Redesigning a nanobody against a NYN domain protein

The target is a NYN domain-containing protein from Puniceicoccales: MTDHLLIDGYNVLHAWPELRRQMKRSVDGARDNLIETVRVIRSVDGLRITLVFDGKGDKPEVEYPGDDNGFAVLFAPAGISADALIEQIVRKAKKPERCQVISRDNLVIESIRAAGGYGYTPDDLADWVRRCEERQTRTIMNQSKSNNKLWKDSNPWDGLES

The starting binder is a nanobody, numbered sequentially rather than by an antibody scheme: EVQLVESGGGLVQPGGSLRLSCAASGVTSSDNIMGWFRQAPGKGREFVATHVSTSSGSRTNYADSVKGRFTISRDNAGNSVYLQMNSLRAEDTAVYYCLFKNGVSSSGGLRFFYWGQGTQVTVSS

Predicted complex (target, then binder):
Amino acid sequence: MTDHLLIDGYNVLHAWPELRRQMKRSVDGARDNLIETVRVIRSVDGLRITLVFDGKGDKPEVEYPGDDNGFAVLFAPAGISADALIEQIVRKAKKPERCQVISRDNLVIESIRAAGGYGYTPDDLADWVRRCEERQTRTIMNQSKSNNKLWKDSNPWDGLES
Amino acid sequence: EVQLVESGGGLVQPGGSLRLSCAASGVTSSDNIMGWFRQAPGKGREFVATHVSTSSGSRTNYADSVKGRFTISRDNAGNSVYLQMNSLRAEDTAVYYCLFKNGVSSSGGLRFFYWGQGTQVTVSS
């Protein structure tokens, strides 16, 4: 059973047309949008998520949006690409078969599969998010006279403040 | 495609008031979240206020830094949201952005949040 989803963040930002458009206005804003969009997978399926971006610093940096230890945003140090860091994480994992990787680079996907993990595309991720959104919405509509539970304490900026 | 247009920013003295407006177009559901965040030069984005609208009612939330001074409200008919800012302080100086997110998926696409171009608020003597 897989329990860890690793996402090449810029691959997804460039692949999803609305987020690519938003990057032209603000890379940080588009990144925050991606974080909140994939969070539903964390909420519905309970997977650990590591969202990886290229960084500029000397050392890797990690953030935990919403103070959830199961959802990490990892910034690779300068000189190491996000996909190289993801491949390294999967190769060093005790159980690589529990890892699922999102990348638009077919060579990366094949490298992950050769290491024993699963590789999928940004389009596969979008379908996954959509299925989770539908399940979450249907659950709320079935369980309540009101569908406002999803929105009552909802703050779309949770985890966006630095 | 959702589009947001902010207006109402400007220059105001400390203790003054401004009213920001945001009109959303392309809205597909009356269940949604609208709100405001702000960004000052050299600082991160800061939550200001939200208005959550559902078929069962609405709810507002405010950042602690603006409670009692700012009021968010909604025009039910127009998909517009307003931010009444009173007792303005120098630290309220920022670009204010309207935020929108559909609360219920009605078809096809992913439920992204959206923000507008921003409107500058400057509180200075």

All structures and outcomes here are computed predictions, untested by experiment.

What does Ile33→Trp + Gly35→Ala + Phe113→Asp do to the binder? In its CDR1 loop, Ile33 grazes target Trp151 and Ser154, while Gly35 makes no steady contact. In CDR3, Phe113 lies against target Asp32, Asn33 and Glu36, and its backbone hydrogen-bonds to Gln22 and Asn33.

Result: A large predicted loss against the starting design, with no reliable placement on the target. Aspartate may be repelled by the two acidic neighbors, though the CDR1 replacements could also be responsible.

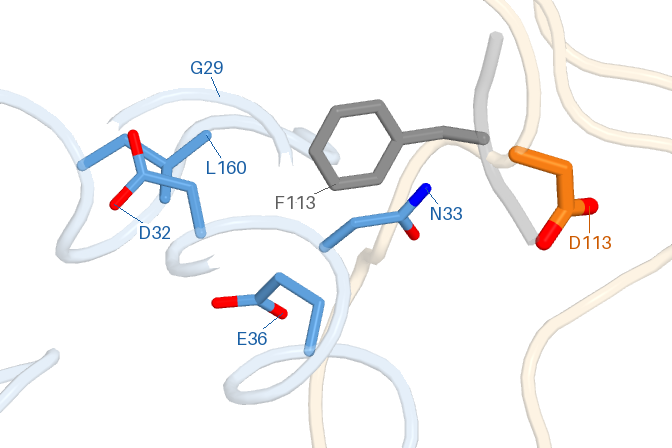
Phe113→Asp overlaid on the earlier pose, with the old side chain gray, the new one orange, and target residues including Asp32, Asn33 and Glu36 blue. These views use one predicted model apiece and draw its polar contacts as dashes; the text counts only contacts that most of the models share.

How does Gly108→Ala + Phe112→Arg fare in CDR3? The backbone of Gly108 hydrogen-bonds to target Arg130, and Phe112 nestles among target Trp16, Glu18, Leu19, Asn33 and Thr37.

Result: Predicted binding is far weaker, so the starting design stays. No dependable pose emerges. A charged side chain probably suits this partly hydrophobic patch poorly, but the alanine's effect cannot be separated out.

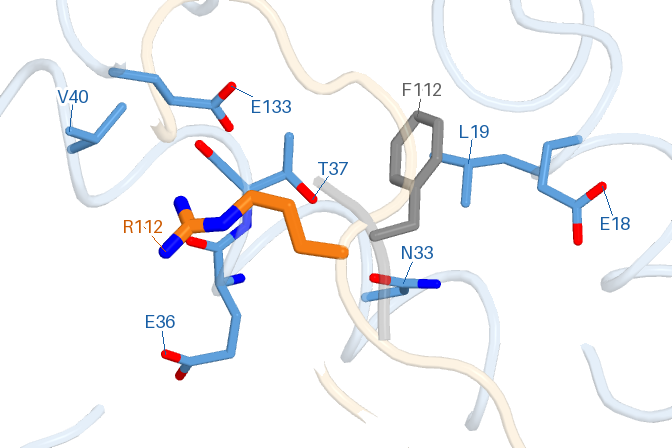
Phe112→Arg overlaid on the earlier pose, near target Glu18, Leu19 and Thr37.

What about Thr50→Gln + Gly103→Leu? Thr50 in CDR2 only brushes target Pro156, as Gly103 in CDR3 does target Trp151.

Result: A predicted gain, and this variant becomes the best design so far. Gln50 lightly touches target Trp151 and Asn155, while the backbone of Leu103 hydrogen-bonds to target Thr137. That bond may help anchor CDR3, although neither replacement is tested alone.

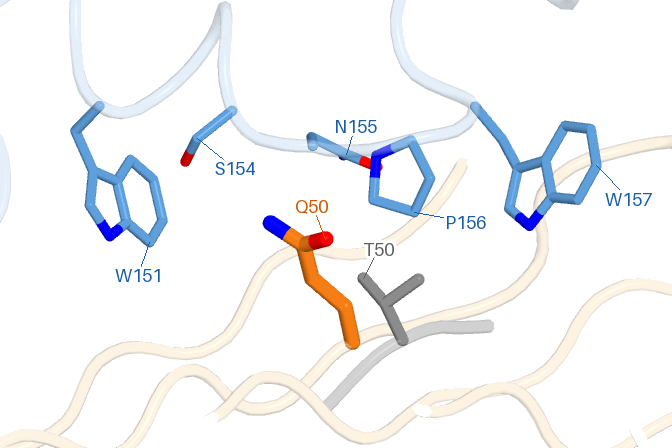
Thr50→Gln beside target Trp151, Asn155 and Pro156.

What happens with Ser56→Tyr + Arg59→Met in CDR2? Ser56 just reaches target Ser144, and Arg59 skims target Lys145, Asn147, Asn148 and Trp151.

Result: Predicted binding is about the same, and the pair is not adopted. Tyr56 rests against target Ser144 and Lys145, and Met59 against target Trp151. Binder Phe113 and Trp115 lose their packing with target Asn33 and Gln22, respectively, so gains and losses may cancel.

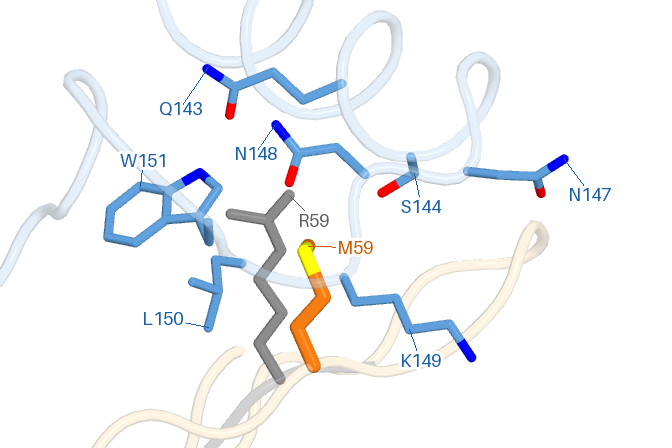
Arg59→Met near target Asn147, Asn148 and Trp151.

How does Val52→Ile + Arg59→His compare? Both sit in CDR2, where Val52 presses on target Trp151 and Arg59 makes glancing contact around the same residue.

Result: Essentially no predicted change, so neither is kept. Ile52 retains the contact with target Trp151, and His59 meets target Asn148 and Trp151. Binder Lys67 also comes close to target Lys152, and their like charges may offset the added packing.

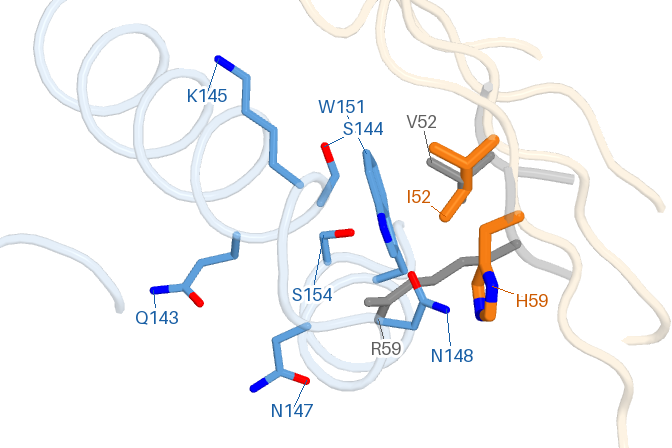
Arg59→His + Val52→Ile around target Asn148 and Trp151.

What follows from Val104→Tyr + Leu110→Tyr + Arg111→His in CDR3? Val104 contacts target Thr137, and Leu110 sits among target Trp16, Ala126, Val129 and Arg130. Arg111 holds target Glu133 through packing, hydrogen bonds and a salt bridge.

Result: The combination is predicted to weaken binding sharply and is dropped. Its pose is uncertain. Tyrosine may be too bulky for the leucine's niche, but any of the three could contribute.

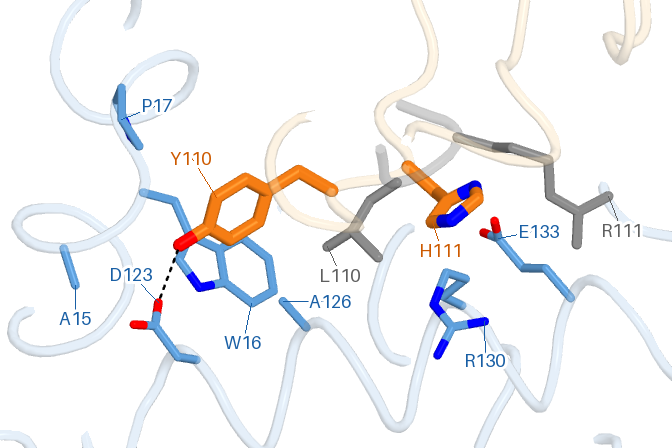
Leu110→Tyr + Arg111→His with target Trp16, Ala126, Arg130 and Glu133.

What is the effect of Phe112→Asn + Tyr114→Pro? In CDR3, Phe112 covers the patch around target Trp16 and Leu19, and Tyr114 leans on target Glu18.

Result: A large predicted loss, leaving the best design so far unchanged. No clear binding mode appears. Asparagine likely cannot replace the ring's hydrophobic surface, and proline may distort the loop backbone.

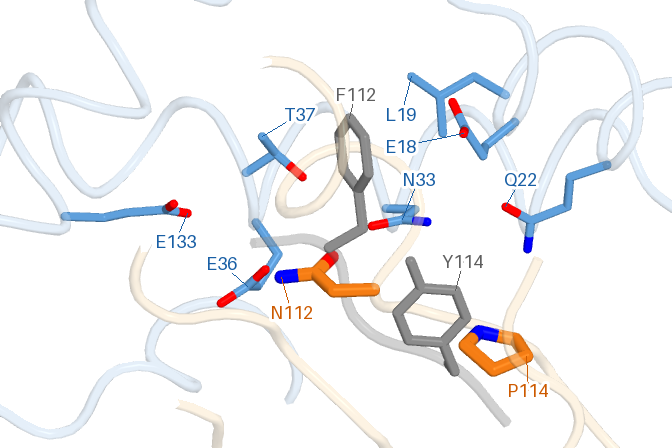
Phe112→Asn + Tyr114→Pro near target Glu18, Leu19 and Gln22.

Where does Thr54→Tyr + Lys101→Asn + Leu110→Trp lead? Thr54 in CDR2 has no consistent contact at this stage. In CDR3, Lys101 grazes target Ser154, and Leu110 fits between target Trp16 and the helix carrying Val129.

Result: Predicted binding is much weaker, and the variant is discarded. It has no trustworthy pose. A second large aromatic at position 110 strengthens the suspicion that space there is limited, though other replacements again accompany it.

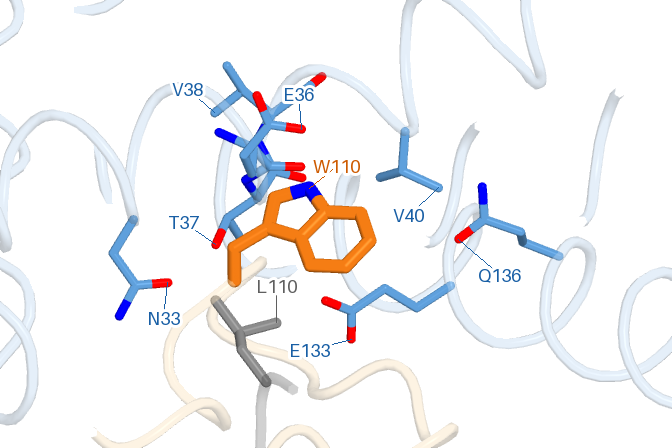
Leu110→Trp overlaid on the earlier pose, with target Thr37, Val40 and Glu133.

How about Arg59→Ile + Phe112→Asn? Arg59 lightly touches the target between Lys145 and Trp151, whereas Phe112 is tucked against target Trp16, Leu19 and their neighbors.

Result: The predicted loss is large, and neither replacement stays. The binder cannot be placed with confidence. Since variants with methionine or histidine at position 59 are tolerated, losing Phe112 is the likelier cause.

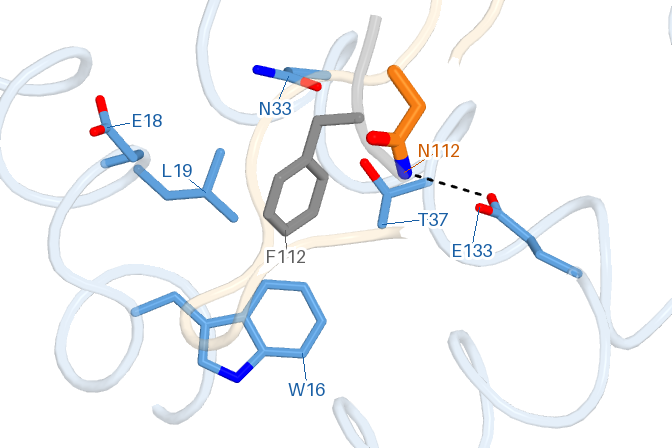
Phe112→Asn among target Trp16, Leu19, Asn33 and Thr37.

What does Phe112→Arg + Phe113→Tyr bring? These adjacent CDR3 rings share target Asn33, with Phe112 also reaching target Trp16 and Leu19, and Phe113 target Glu36 and Pro156.

Result: The pair is predicted to weaken binding greatly and is set aside. Without a reliable pose, new contacts cannot be read. Tyrosine adds only a hydroxyl, so suspicion again falls mainly on position 112.

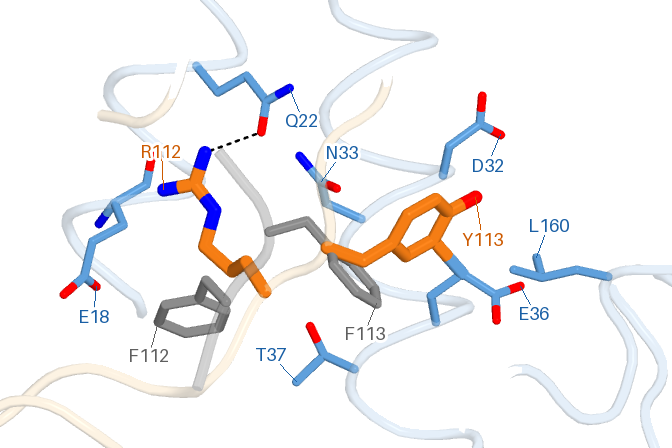
Phe113→Tyr + Phe112→Arg beside target Glu18, Asn33 and Glu36.

How does Arg111→Asn + Phe112→Tyr turn out? Arg111 forms the salt bridge to target Glu133, and Phe112 spans target Trp16, Glu18, Leu19, Asn33 and Thr37.

Result: Predicted binding is far weaker than for the best design so far. The pose shifts, and Tyr112 keeps only target Glu18 and Leu19. Asn111 retains packing and a backbone hydrogen bond with target Glu133, without the salt bridge. The reduced ring contacts suggest that even an added hydroxyl fits poorly, though asparagine may share the blame.

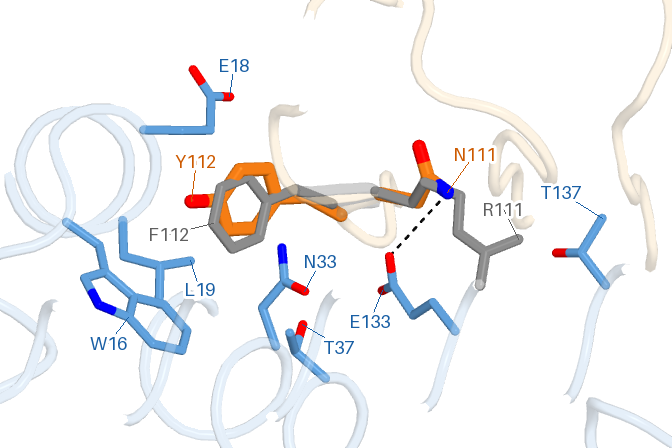
Phe112→Tyr + Arg111→Asn with target Trp16, Glu18, Leu19 and Glu133.

What comes of Ile33→Thr + Phe113→Ser? Binder Ile33 now rests on target Pro156. Phe113 contacts target Asn33, Glu36 and Pro156, with backbone hydrogen bonds to Gln22 and Asn33.

Result: A predicted loss, so the pair is left behind. Binder Thr33 touches target Pro156 and Trp157, but Ser113 keeps only the backbone bond to target Asn33. Binder Trp115 also loses target Gln22 and Gly29. Serine may be too short to offer anything in place of the ring's packing.

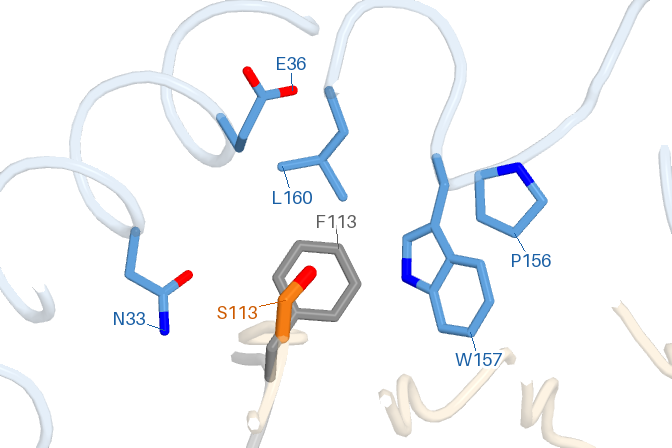
Phe113→Ser near target Asn33, Glu36 and Pro156.

What does Ser56→Tyr + Arg59→Met + Arg111→Leu do? Ser56 and Arg59 make faint contacts from target Ser144 to Trp151, while Arg111 pairs with target Glu133.

Result: Predicted binding is stronger, and all three enter the best design so far. Tyr56 lies against target Met141 and Lys145, and Met59 against target Gln143, Ser144 and Trp151. Leu111 gives up the salt bridge but keeps packing and a backbone hydrogen bond with target Glu133. Because the CDR2 pair alone makes little difference, Leu111 tips the balance in this setting, perhaps by fitting against the glutamate's nonpolar stem.

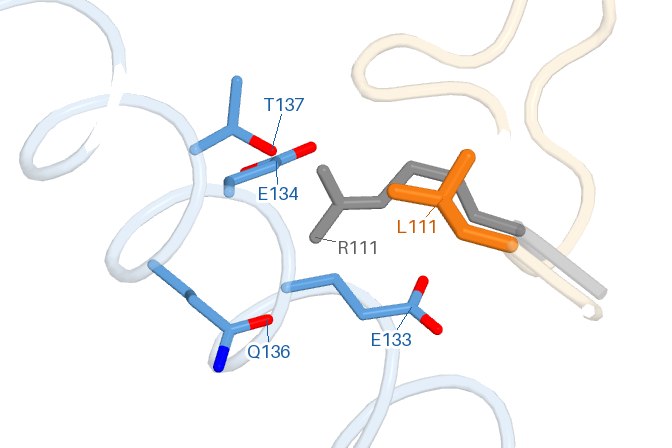
Arg111→Leu beside target Glu133, Gln136 and Thr137.

How does Lys101→Arg + Phe113→Asn fare in CDR3? Lys101 now lies on target Pro156 and Trp157. Phe113 contacts target Asp32, Asn33, Glu36, Trp157 and Leu160, with a backbone hydrogen bond to Asn33.

Result: The pair is predicted to strengthen binding and is carried forward. Arg101 keeps the lysine's partners. Asn113 preserves the backbone bond and adds hydrogen bonds to target Glu36 and Trp157. These bonds, absent with serine, may compensate for the ring without aspartate's negative charge, although Arg101 could also contribute.

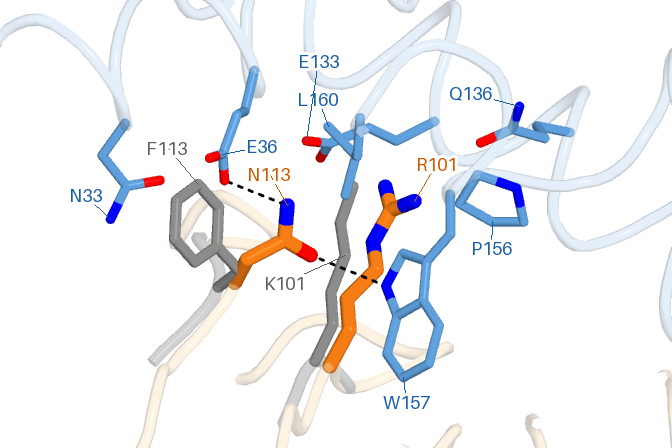
Phe113→Asn + Lys101→Arg with target Asn33, Glu36, Pro156 and Trp157.

What happens with Leu99→Phe + Leu111→Glu in CDR3? Leu99 sits against target Trp157, and Leu111 against target Glu133, to which its backbone also hydrogen-bonds.

Result: A large predicted loss, and neither is retained. The pose moves, Phe99 has no steady contact, and Glu111 keeps only the backbone bond. Binder Phe37 loses target Trp157 and Leu160, and binder Ile33 loses target Pro156. Crowding at position 99 and repulsion between the glutamates are both plausible causes.

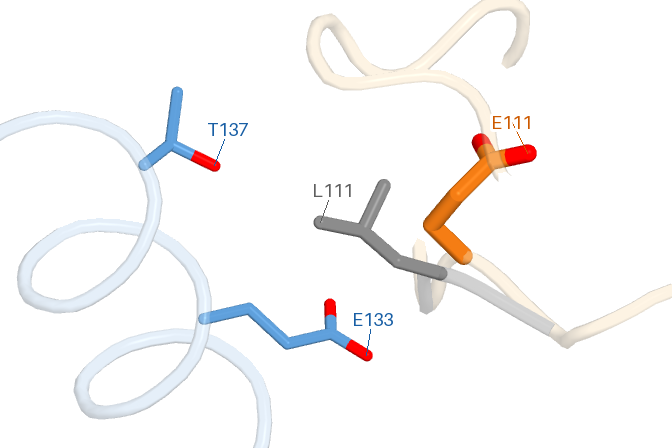
Leu111→Glu next to target Glu133 and Thr137.

The best design overall carries Thr50→Gln + Ser56→Tyr + Arg59→Met + Lys101→Arg + Gly103→Leu + Arg111→Leu + Phe113→Asn. Its predicted binding is far stronger than the starting design's, and its interface is modelled with confidence.

Its sequence is: EVQLVESGGGLVQPGGSLRLSCAASGVTSSDNIMGWFRQAPGKGREFVAQHVSTSYGSMTNYADSVKGRFTISRDNAGNSVYLQMNSLRAEDTAVYYCLFRNLVSSSGGLLFNYWGQGTQVTVSS

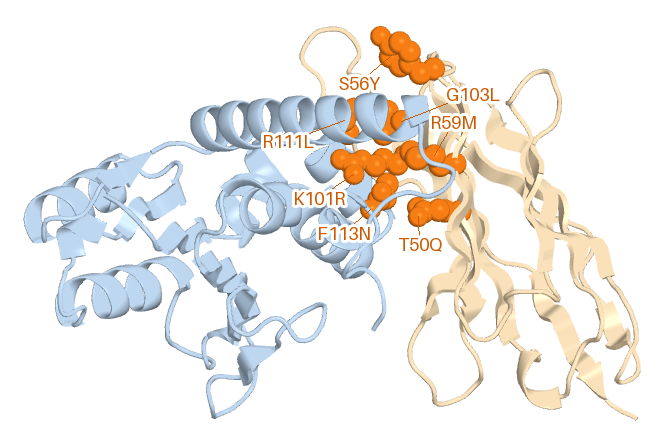
The final complex, with the target pale blue, the binder pale orange and side chains that differ from the start as orange spheres.

Against this target, the predictions favor an interface built on binder positions 110 to 113. They favor leucine at 110, between target Trp16 and Val129, and phenylalanine at 112, against target Trp16, Leu19 and Thr37. Position 111 needs no salt bridge, since leucine serves well against target Glu133. At 113, the best design uses a neutral amide that hydrogen-bonds to target Glu36 and Trp157.

Around that core, binder Ile33, Phe37, Gln50, Leu99 and Arg101 surround target Trp157, and the backbone of binder Leu103 bonds to target Thr137. Binder Tyr56 and Met59 add aromatic and hydrophobic packing between target Met141 and Leu150, though that pair brings no predicted gain by itself.

The predictions argue against replacing binder Phe112, putting large aromatics at 99 or 110, placing acids at 111 or 113, or shrinking 113 to serine. Because every variant combines replacements, these preferences for individual positions remain inferences.